# Tuning a minibinder against a Sphingomonas ester cyclase

The target is an ester cyclase from Sphingomonas sp.: MTSQTFRTAITLGLVLVLGGSAFAHADSRSDVAARNRATFALAVTIWESGDVARLADVIGDHYVGHTAAGDRDLAGLRARIAAFRAGLLEPRLTIIDQLSDGDRLATRLRAEGRDAATGAPVIMVGLNISRFEQGRVVEEWPVWERVPAAR

The starting binder is a helical protein of 90 residues: MEELIYAILDILYFERNNPPFSLKFVKKKVKQLMKTYDPSLKPEFKELLKAKDPDEFFEKLEKIVKDDNPDSDEIQEMVEYLKKQYKKKK

Here is the predicted structure of the unmutated complex.
């Protein structure tokens, strides 16, 4: 492992990237997608815990959430999390499936807990398209539906 | 003020199709929500908890929204949409 070998590998790596194979079979997952999936998973933990002080780690500048109840900026996102936790006891949020394309993720979600007013089990299913800049969510399109609990 | 309005709208939206739906259950969640914000509750929001029926609840909510966001058609339209959903409840 000499510095000579390291420099040669970097040069060849650049040529391989420009060699066009990426266009035909671009094809391996990029570091961008991995970073964005990690950010989204951290956002899920914030929703579960209610620790909205940590939103700055996952939400970018000029954030817009296009919710069914209207558009939300960062303050509106804090409000969504507060409402979620006020309505649902012991929340657990699970990423069921996730697809990536460039700077976007499409995520299928499940939320579980107990209704804060009745104590009854609650299941919610969600779909979310999120757009990222520099590893933070800057725009998203969430849709959530409450579904019958088991039985 | 605006953040609390959004949170109340979100509770109403999630509850609009939750059978058996009632203003009682919505108010219980709004009361819980107010505990997670600054302990000093705004008098207007305490008045929401005194509402006896959906018409009274939405009348008070409409006033809060208009006083805080007089130029926001989107928020006022959402309040009107939710008002209609709650009038349809059994």
């Amino acid at each position: 492992m000499t510095s000579q070998t390291f420099r040669t590998a970097i040069t060849l790596g650049l040529v391989l990237v420009l060699g066009g194979s990426a266009f035909a079979h671009a094809d391996s997952r990029s570091d961008v997608a991995a970073r964005n999936r990690a950010t989204f998973a951290l956002a899920v933990t914030i929703w579960e815990s209610g620790d909205v002080a940590r939103l700055a780690d996952v939400i970018g500048d000029h954030y817009v959430g296009h919710t069914a109840a209207g558009d939300r900026d960062l303050a509106g996102l804090r409000a969504r999390i507060a409402a979620f936790r006020a309505g649902l006891l012991e929340p657990r949020l699970t990423i069921i499936d996730q697809l990536s394309d460039g700077d976007r993720l499409a995520t299928r979600l499940r939320a579980e807990g107990r209704d804060a007013a009745t104590g009854a089990p609650v299941i919610m299913v969600g779909l979310n398209i999120s757009r990222f800049e520099q590893g933070r969510v800057v725009e998203e399109w969430p849709v959530w539906e409450r579904v019958p609990a088991a039985r | 003020m605006e953040e609390l309005i959004y949170a109340i709208l979100d509770i109403l939206y999630f509850e609009r199709n939750n059978p058996p739906f009632s203003l009682k259950f919505v108010k219980k969640k709004v009361k819980q929500l107010m505990k997670t914000y600054d302990p000093s509750l705004k008098p207007e929001f305490k008045e929401l908890l005194k509402a006896k029926d959906p018409d009274e609840f939405f009348e008070k909510l409409e006033k809060i929204v208009k006083d805080d966001n007089p130029d926001s058609d989107e928020i006022q339209e959402m309040v009107e949409y939710l008002k209609k959903q709650y009038k349809k409840k059994k």

The site centres on a target helix running through A75 to G87. Its small alanines offer shallow packing surfaces and leave the backbone accessible. Nearby lie the target's A69, R72, R146 and the stretch from D115 to T118. The binder meets this surface mainly with helices 1 and 2, helped by helix 5.

Every structure and every effect on binding here is computed, not measured. Substitutions are always made in the binder, on the current lead, which at first is the starting design.

## Helices 1 and 2 across the site

Do Y6→L, A7→M, D10→Q and K29→Y give the target a stronger partner? No, the prediction is a far weaker one, with no reliable pose. In the lead, the binder's D10 forms a salt bridge with target R72, and its K29 with target D115. Neutral replacements cannot keep either pair, a plausible cost, though the changes at 6 and 7 could matter too.

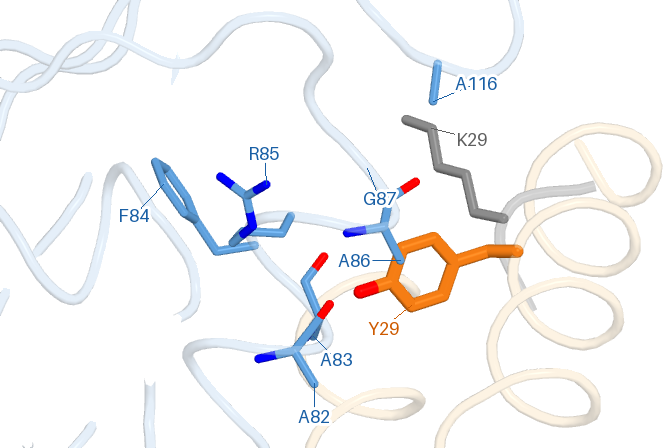
K29→Y on the lead's pose near target A86 and G87, with the old side chain gray, the new one orange and target residues blue. Each close-up shows one of several predicted models, with close polar atoms joined by dashes; the discussion ignores those that don't recur across predictions.

What should we expect K29→F and Y37→L to do to binding? Probably weaken it greatly, as the model cannot place this design with confidence. Phenylalanine has no charge to offer target D115, and leucine replaces the ring resting on target A82. Either loss could unsettle helix 2.

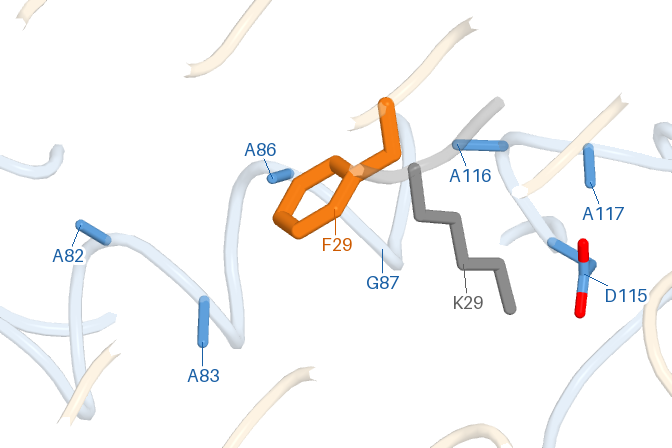
K29→F on the lead's pose, beside target G87, D115 and A117.

How do Y6→F, E15→K and E74→I change engagement with the target? They weaken it sharply in the prediction, leaving no trustworthy pose. The binder's E15 sits near target D115 but pairs with target R146, which lysine would repel. Isoleucine cannot make E74's hydrogen bond to the backbone of target D71, and phenylalanine drops Y6's hydroxyl.

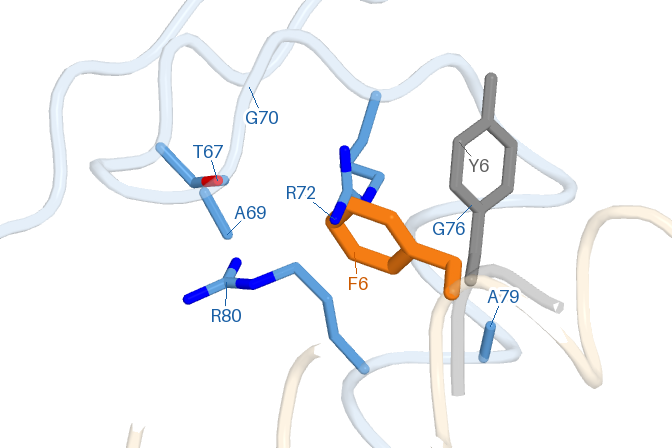
Y6→F on the lead's pose, near target R72 and A79.

Would the design with Y6→M and M78→Y bind less well than the current lead? Yes, far less well by computation, and its placement is uncertain. The binder's Y6 rests against target R72 and its M78 against target A69. Both replacements could pack too, so these contacts do not explain the result.

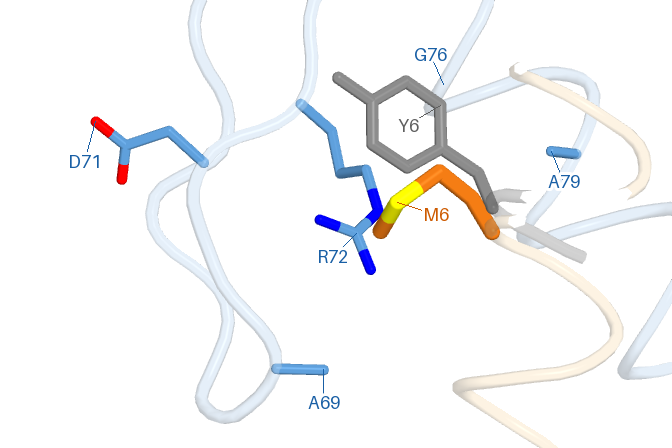
Y6→M on the lead's pose, near target A69 and R72.

Do E3→F, I11→W and K28→L make a stronger partner? No, a much weaker one is predicted, without a dependable pose. The substitutions remove the side chains that form a salt bridge with target R78 and a hydrogen bond to the backbone of target A117. Tryptophan may also be too large where isoleucine meets target A83.

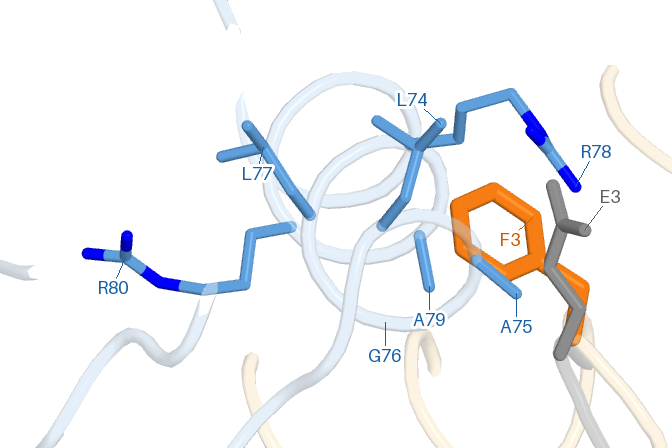
E3→F on the lead's pose, beside target A75, R78 and A79.

What are N18→W and T36→N likely to do to binding? Probably weaken it a great deal, with no convincing arrangement of the complex. The binder's N18 lies against target R146, while T36 has no lasting contact. Tryptophan might crowd the arginine, although asparagine could also destabilize helix 2.

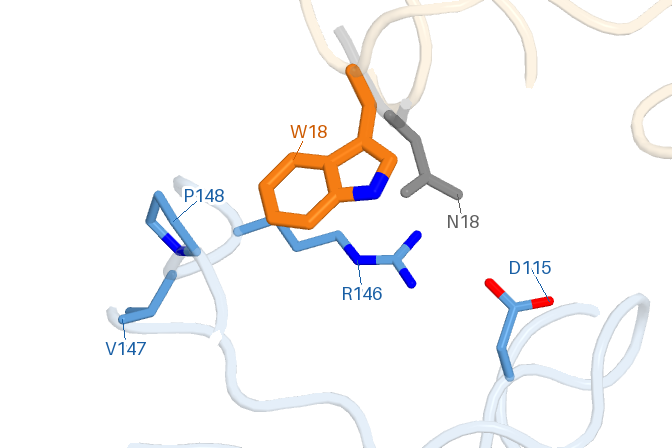
N18→W near target D115 and R146.

## Around target D115 and the edges of the site

How do F25→H and K60→I change engagement? They are predicted to strengthen it, and this design becomes the current lead. Histidine packs on target A117 and T118 as phenylalanine did, and its more polar ring may suit that loop. Position 60 stays off the target, and the binder's K29 loses its packing on A117. The contacts show no clear source for the gain.

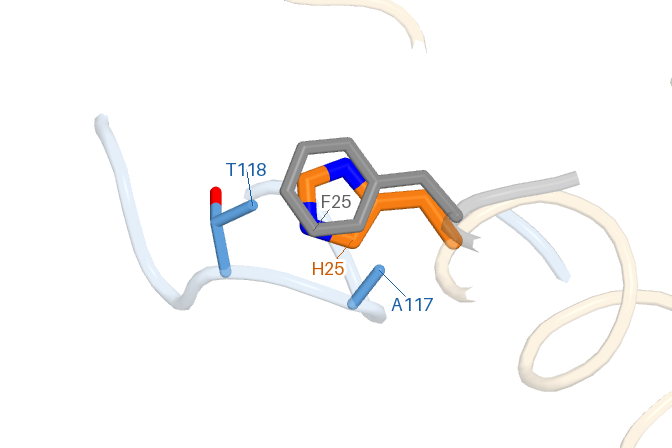
F25→H against target A117 and T118.

Would F14→E, Q32→R and S72→T bind less well than the current lead? No, the model expects better binding, so all three carry forward. Glutamine 32 only packed on target A86, whereas arginine also hydrogen-bonds to the backbone of target R85 and A86 and reaches A116. Backbone carbonyls near the end of a helix are natural partners for arginine.

The binder's E14 keeps contact with target M124 and trades packing on W144 for a salt bridge with R146, while T72 touches nothing on the target. Either new polar interaction could explain the improvement.

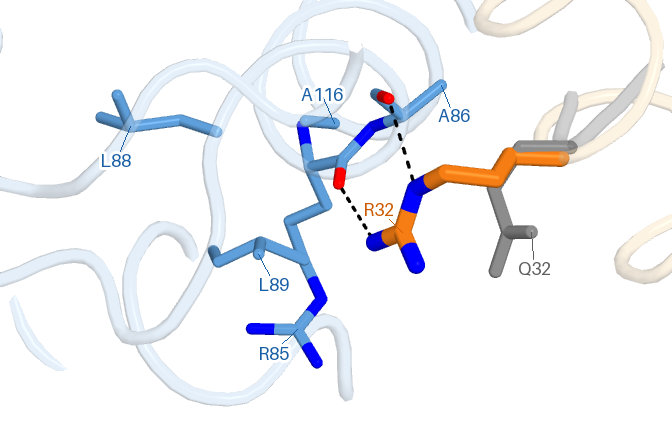
Q32→R beside target R85, A86 and A116.

Do E15→R, N18→L and Y37→A give the target a stronger partner? No, the computed partner is far weaker. Arginine does turn a like-charge encounter with target D115 into a salt bridge. But leucine loses the hydrogen bonds that N18 makes in this lead to target D115 and R146, and alanine gives up Y37's light touch on target A79 and A82. One attractive charge pair does not guarantee a better design.

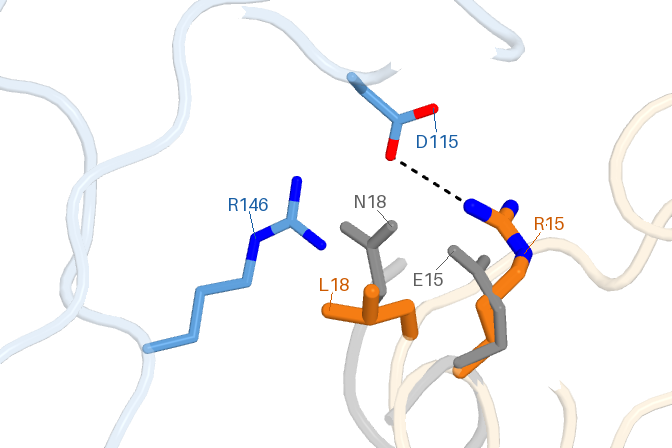
N18→L and E15→R near target D115 and R146.

What should P20→D, P70→V, M78→Y and K84→E do to binding? Probably strengthen it, making this the new lead. Only position 78 touches the target, where tyrosine takes over methionine's packing on A69 and may cover it better. The other substitutions could act through the binder's shape or charge. Meanwhile, the binder's N18 loses its hydrogen bonds and Y13 leaves target A68, so the contacts alone do not account for the gain.

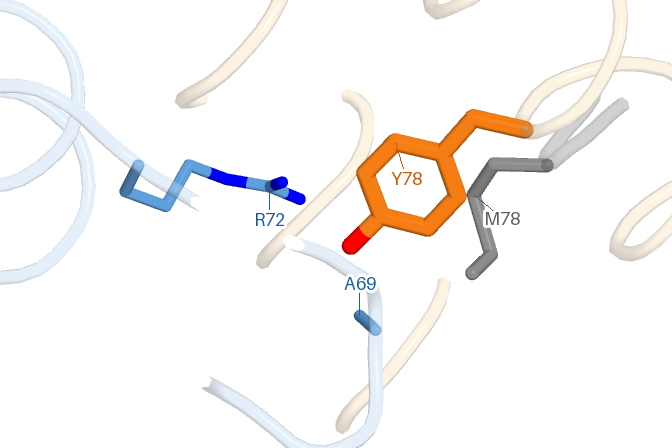
M78→Y beside target A69 and R72.

## The target's backbone and alanine surfaces

How do A7→L, K28→M and R32→D change engagement? They weaken it severely in the model, which settles on no firm pose. Neither methionine nor aspartate can donate the hydrogen bonds that K28 and R32 make to the target's backbone. Leucine also adds bulk against target A79.

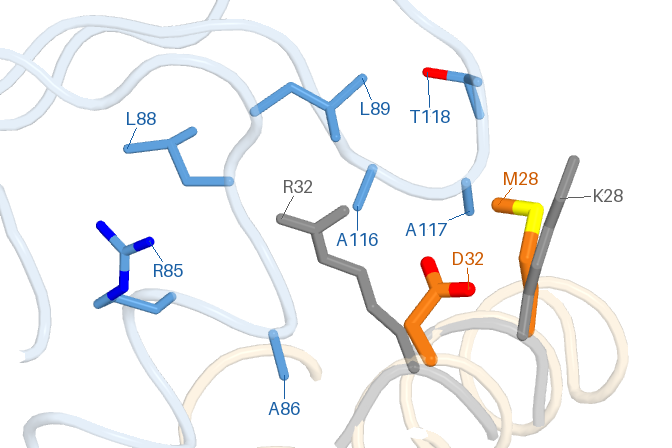
R32→D and K28→M on the lead's pose, near target R85, A86 and A117.

Would A7→F, Y13→W, K28→A and Y37→I bind less well? Yes, much less well is the prediction, again with no credible pose. Larger rings replace the residues facing target A79 and A69, and may hold helix 1 away. Helix 2 gives up the lysine bonded to target A117 and the tyrosine on target A82.

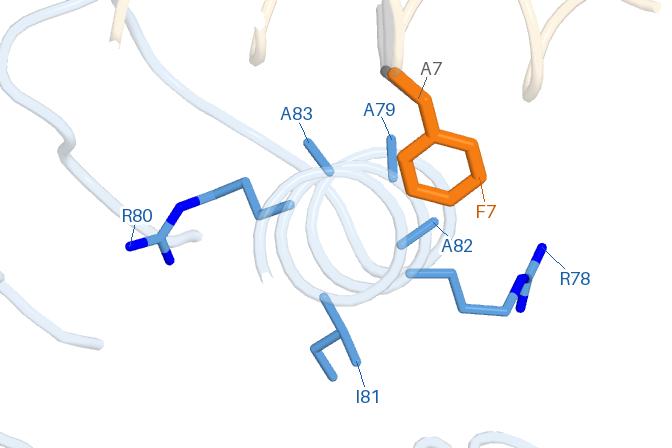
A7→F on the lead's pose, beside target A79 and A83.

Do D10→N, E15→W, K28→E and Y78→S make a stronger partner? No, a far weaker one is expected. Asparagine packs on target R80 but loses the salt bridge to R72. Glutamate still touches target A117 without the hydrogen bond, and serine no longer reaches target A69. Tryptophan removes the like charge near target D115 but finds no contact of its own.

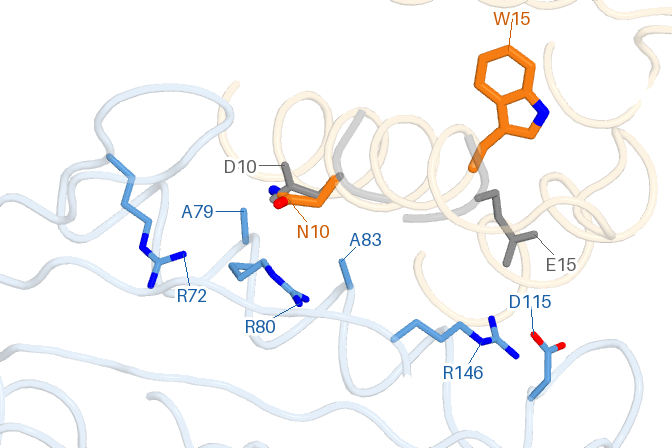
D10→N and E15→W near target R72, R80, D115 and R146.

What would I11→V, E15→D, R32→K and Y78→H do to binding? Probably weaken it. Valine and histidine keep the packing on target A83 and A69, and aspartate keeps a negative charge near target D115. Lysine bonds to the backbone of target R85 but not A86, suggesting that arginine's broader head fits better. The binder's N18 regains a hydrogen bond to D115, which is not enough to compensate.

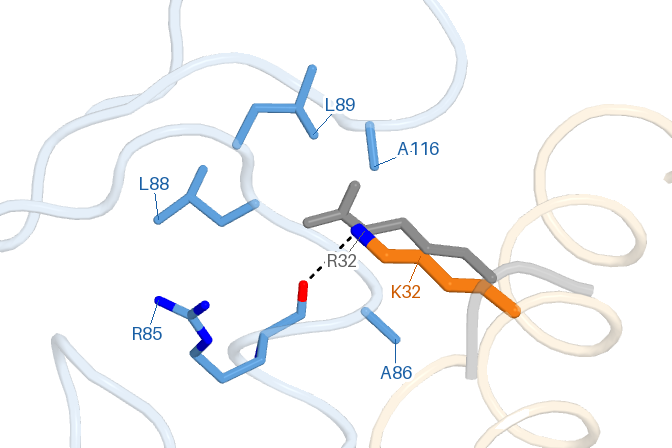
R32→K beside target R85 and A86.

How do E14→Q, E15→D and R32→Y change engagement? The prediction is that they weaken it. E14 only grazes target M124 in this lead, and glutamine packs on target A83 instead. Aspartate stays close to target D115. Tyrosine preserves the packing on target A86 but loses arginine's backbone hydrogen bonds, a likely cost, though not an isolated one.

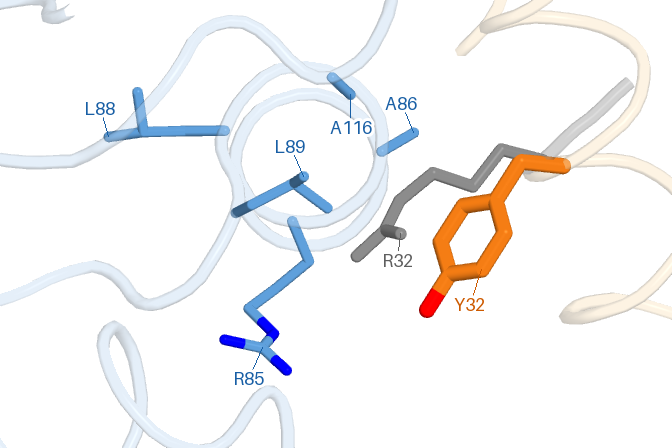
R32→Y beside target R85 and A86.

## The two ends of helix 1

Would E3→Q, K28→R, R32→Y and Y37→I bind less well than the current lead? Yes, less well in the model, and in a different pose. Glutamine trades the salt bridge with target R78 for hydrogen bonds to the backbone of target D71 and D73. Arginine 28 bonds to the backbone of target A86 rather than A117, tyrosine only packs on A86, and isoleucine meets target A79 rather than A82. Losing the original anchors may let the binder slide.

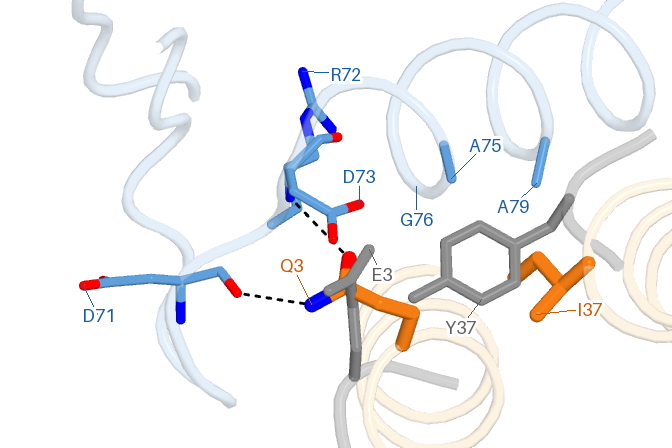
E3→Q and Y37→I near target D71, D73 and A79, with the old binder laid onto the new pose.

Do Y6→M and N17→R give the target a stronger partner? No, they are predicted to give an equivalent one, and the lead stays. Methionine packs on target R72 as tyrosine did, and arginine merely brushes target E145. Y6→M and M78→Y fared badly together in the starting design yet coexist here, so their effects seem to depend on the surrounding sequence.

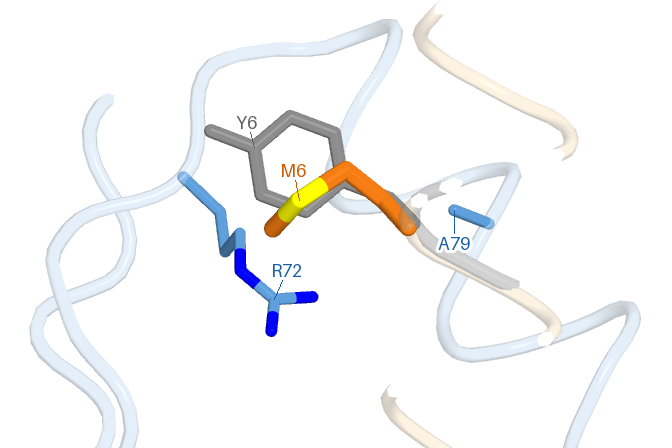
Y6→M beside target R72 and A79.

What should N17→R and P54→I do to binding? Probably nothing much, so neither is kept. Arginine hydrogen-bonds to the backbone of target W144, where asparagine had no steady partner, and position 54 stays off the target. This added bond at the rim brings no evident benefit.

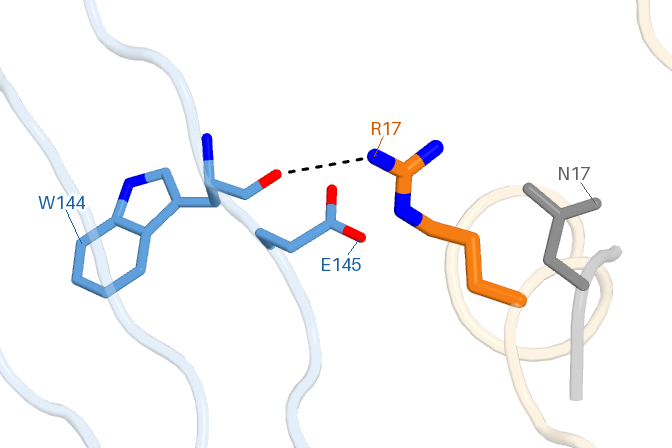
N17→R near target W144 and E145.

## What this target wants

The best design combines F14→E, P20→D, F25→H, Q32→R, K60→I, P70→V, S72→T, M78→Y and K84→E. It has a confidently modelled interface and is predicted to bind far better than the start.

Its sequence is: MEELIYAILDILYEERNNPDFSLKHVKKKVKRLMKTYDPSLKPEFKELLKAKDPDEFFEILEKIVKDDNVDTDEIQEYVEYLKEQYKKKK

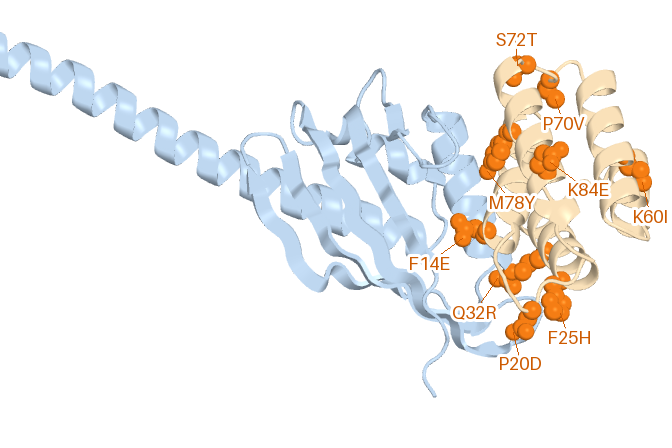
The final complex, with the target pale blue, the binder pale orange and side chains that differ from the start as orange spheres.

Because the substitutions came in groups, preferences at single positions remain inferences. The predictions favor acidic binder residues at 3 and 10, facing target R78 and R72, and lysine at 29, facing target D115. They also favor long hydrogen-bond donors aimed at the target's backbone: K28 toward A117, and R32 toward R85 and A86.

Between these anchors, the favored packing puts the binder's small A7 on target A79, I11 on A83, and L33 and Y37 around A82. The binder's Y13 and Y78 cover target A69, and H25 lies on A117 and T118. Position 6 can present tyrosine or, in one design, methionine to target R72.

The predictions argue against neutralizing the salt bridges, replacing the backbone donors, or adding bulk at 7, 11 and 18. Even E15, despite its like charge near target D115, seems best left alone, since every design that replaces it is predicted to bind less well.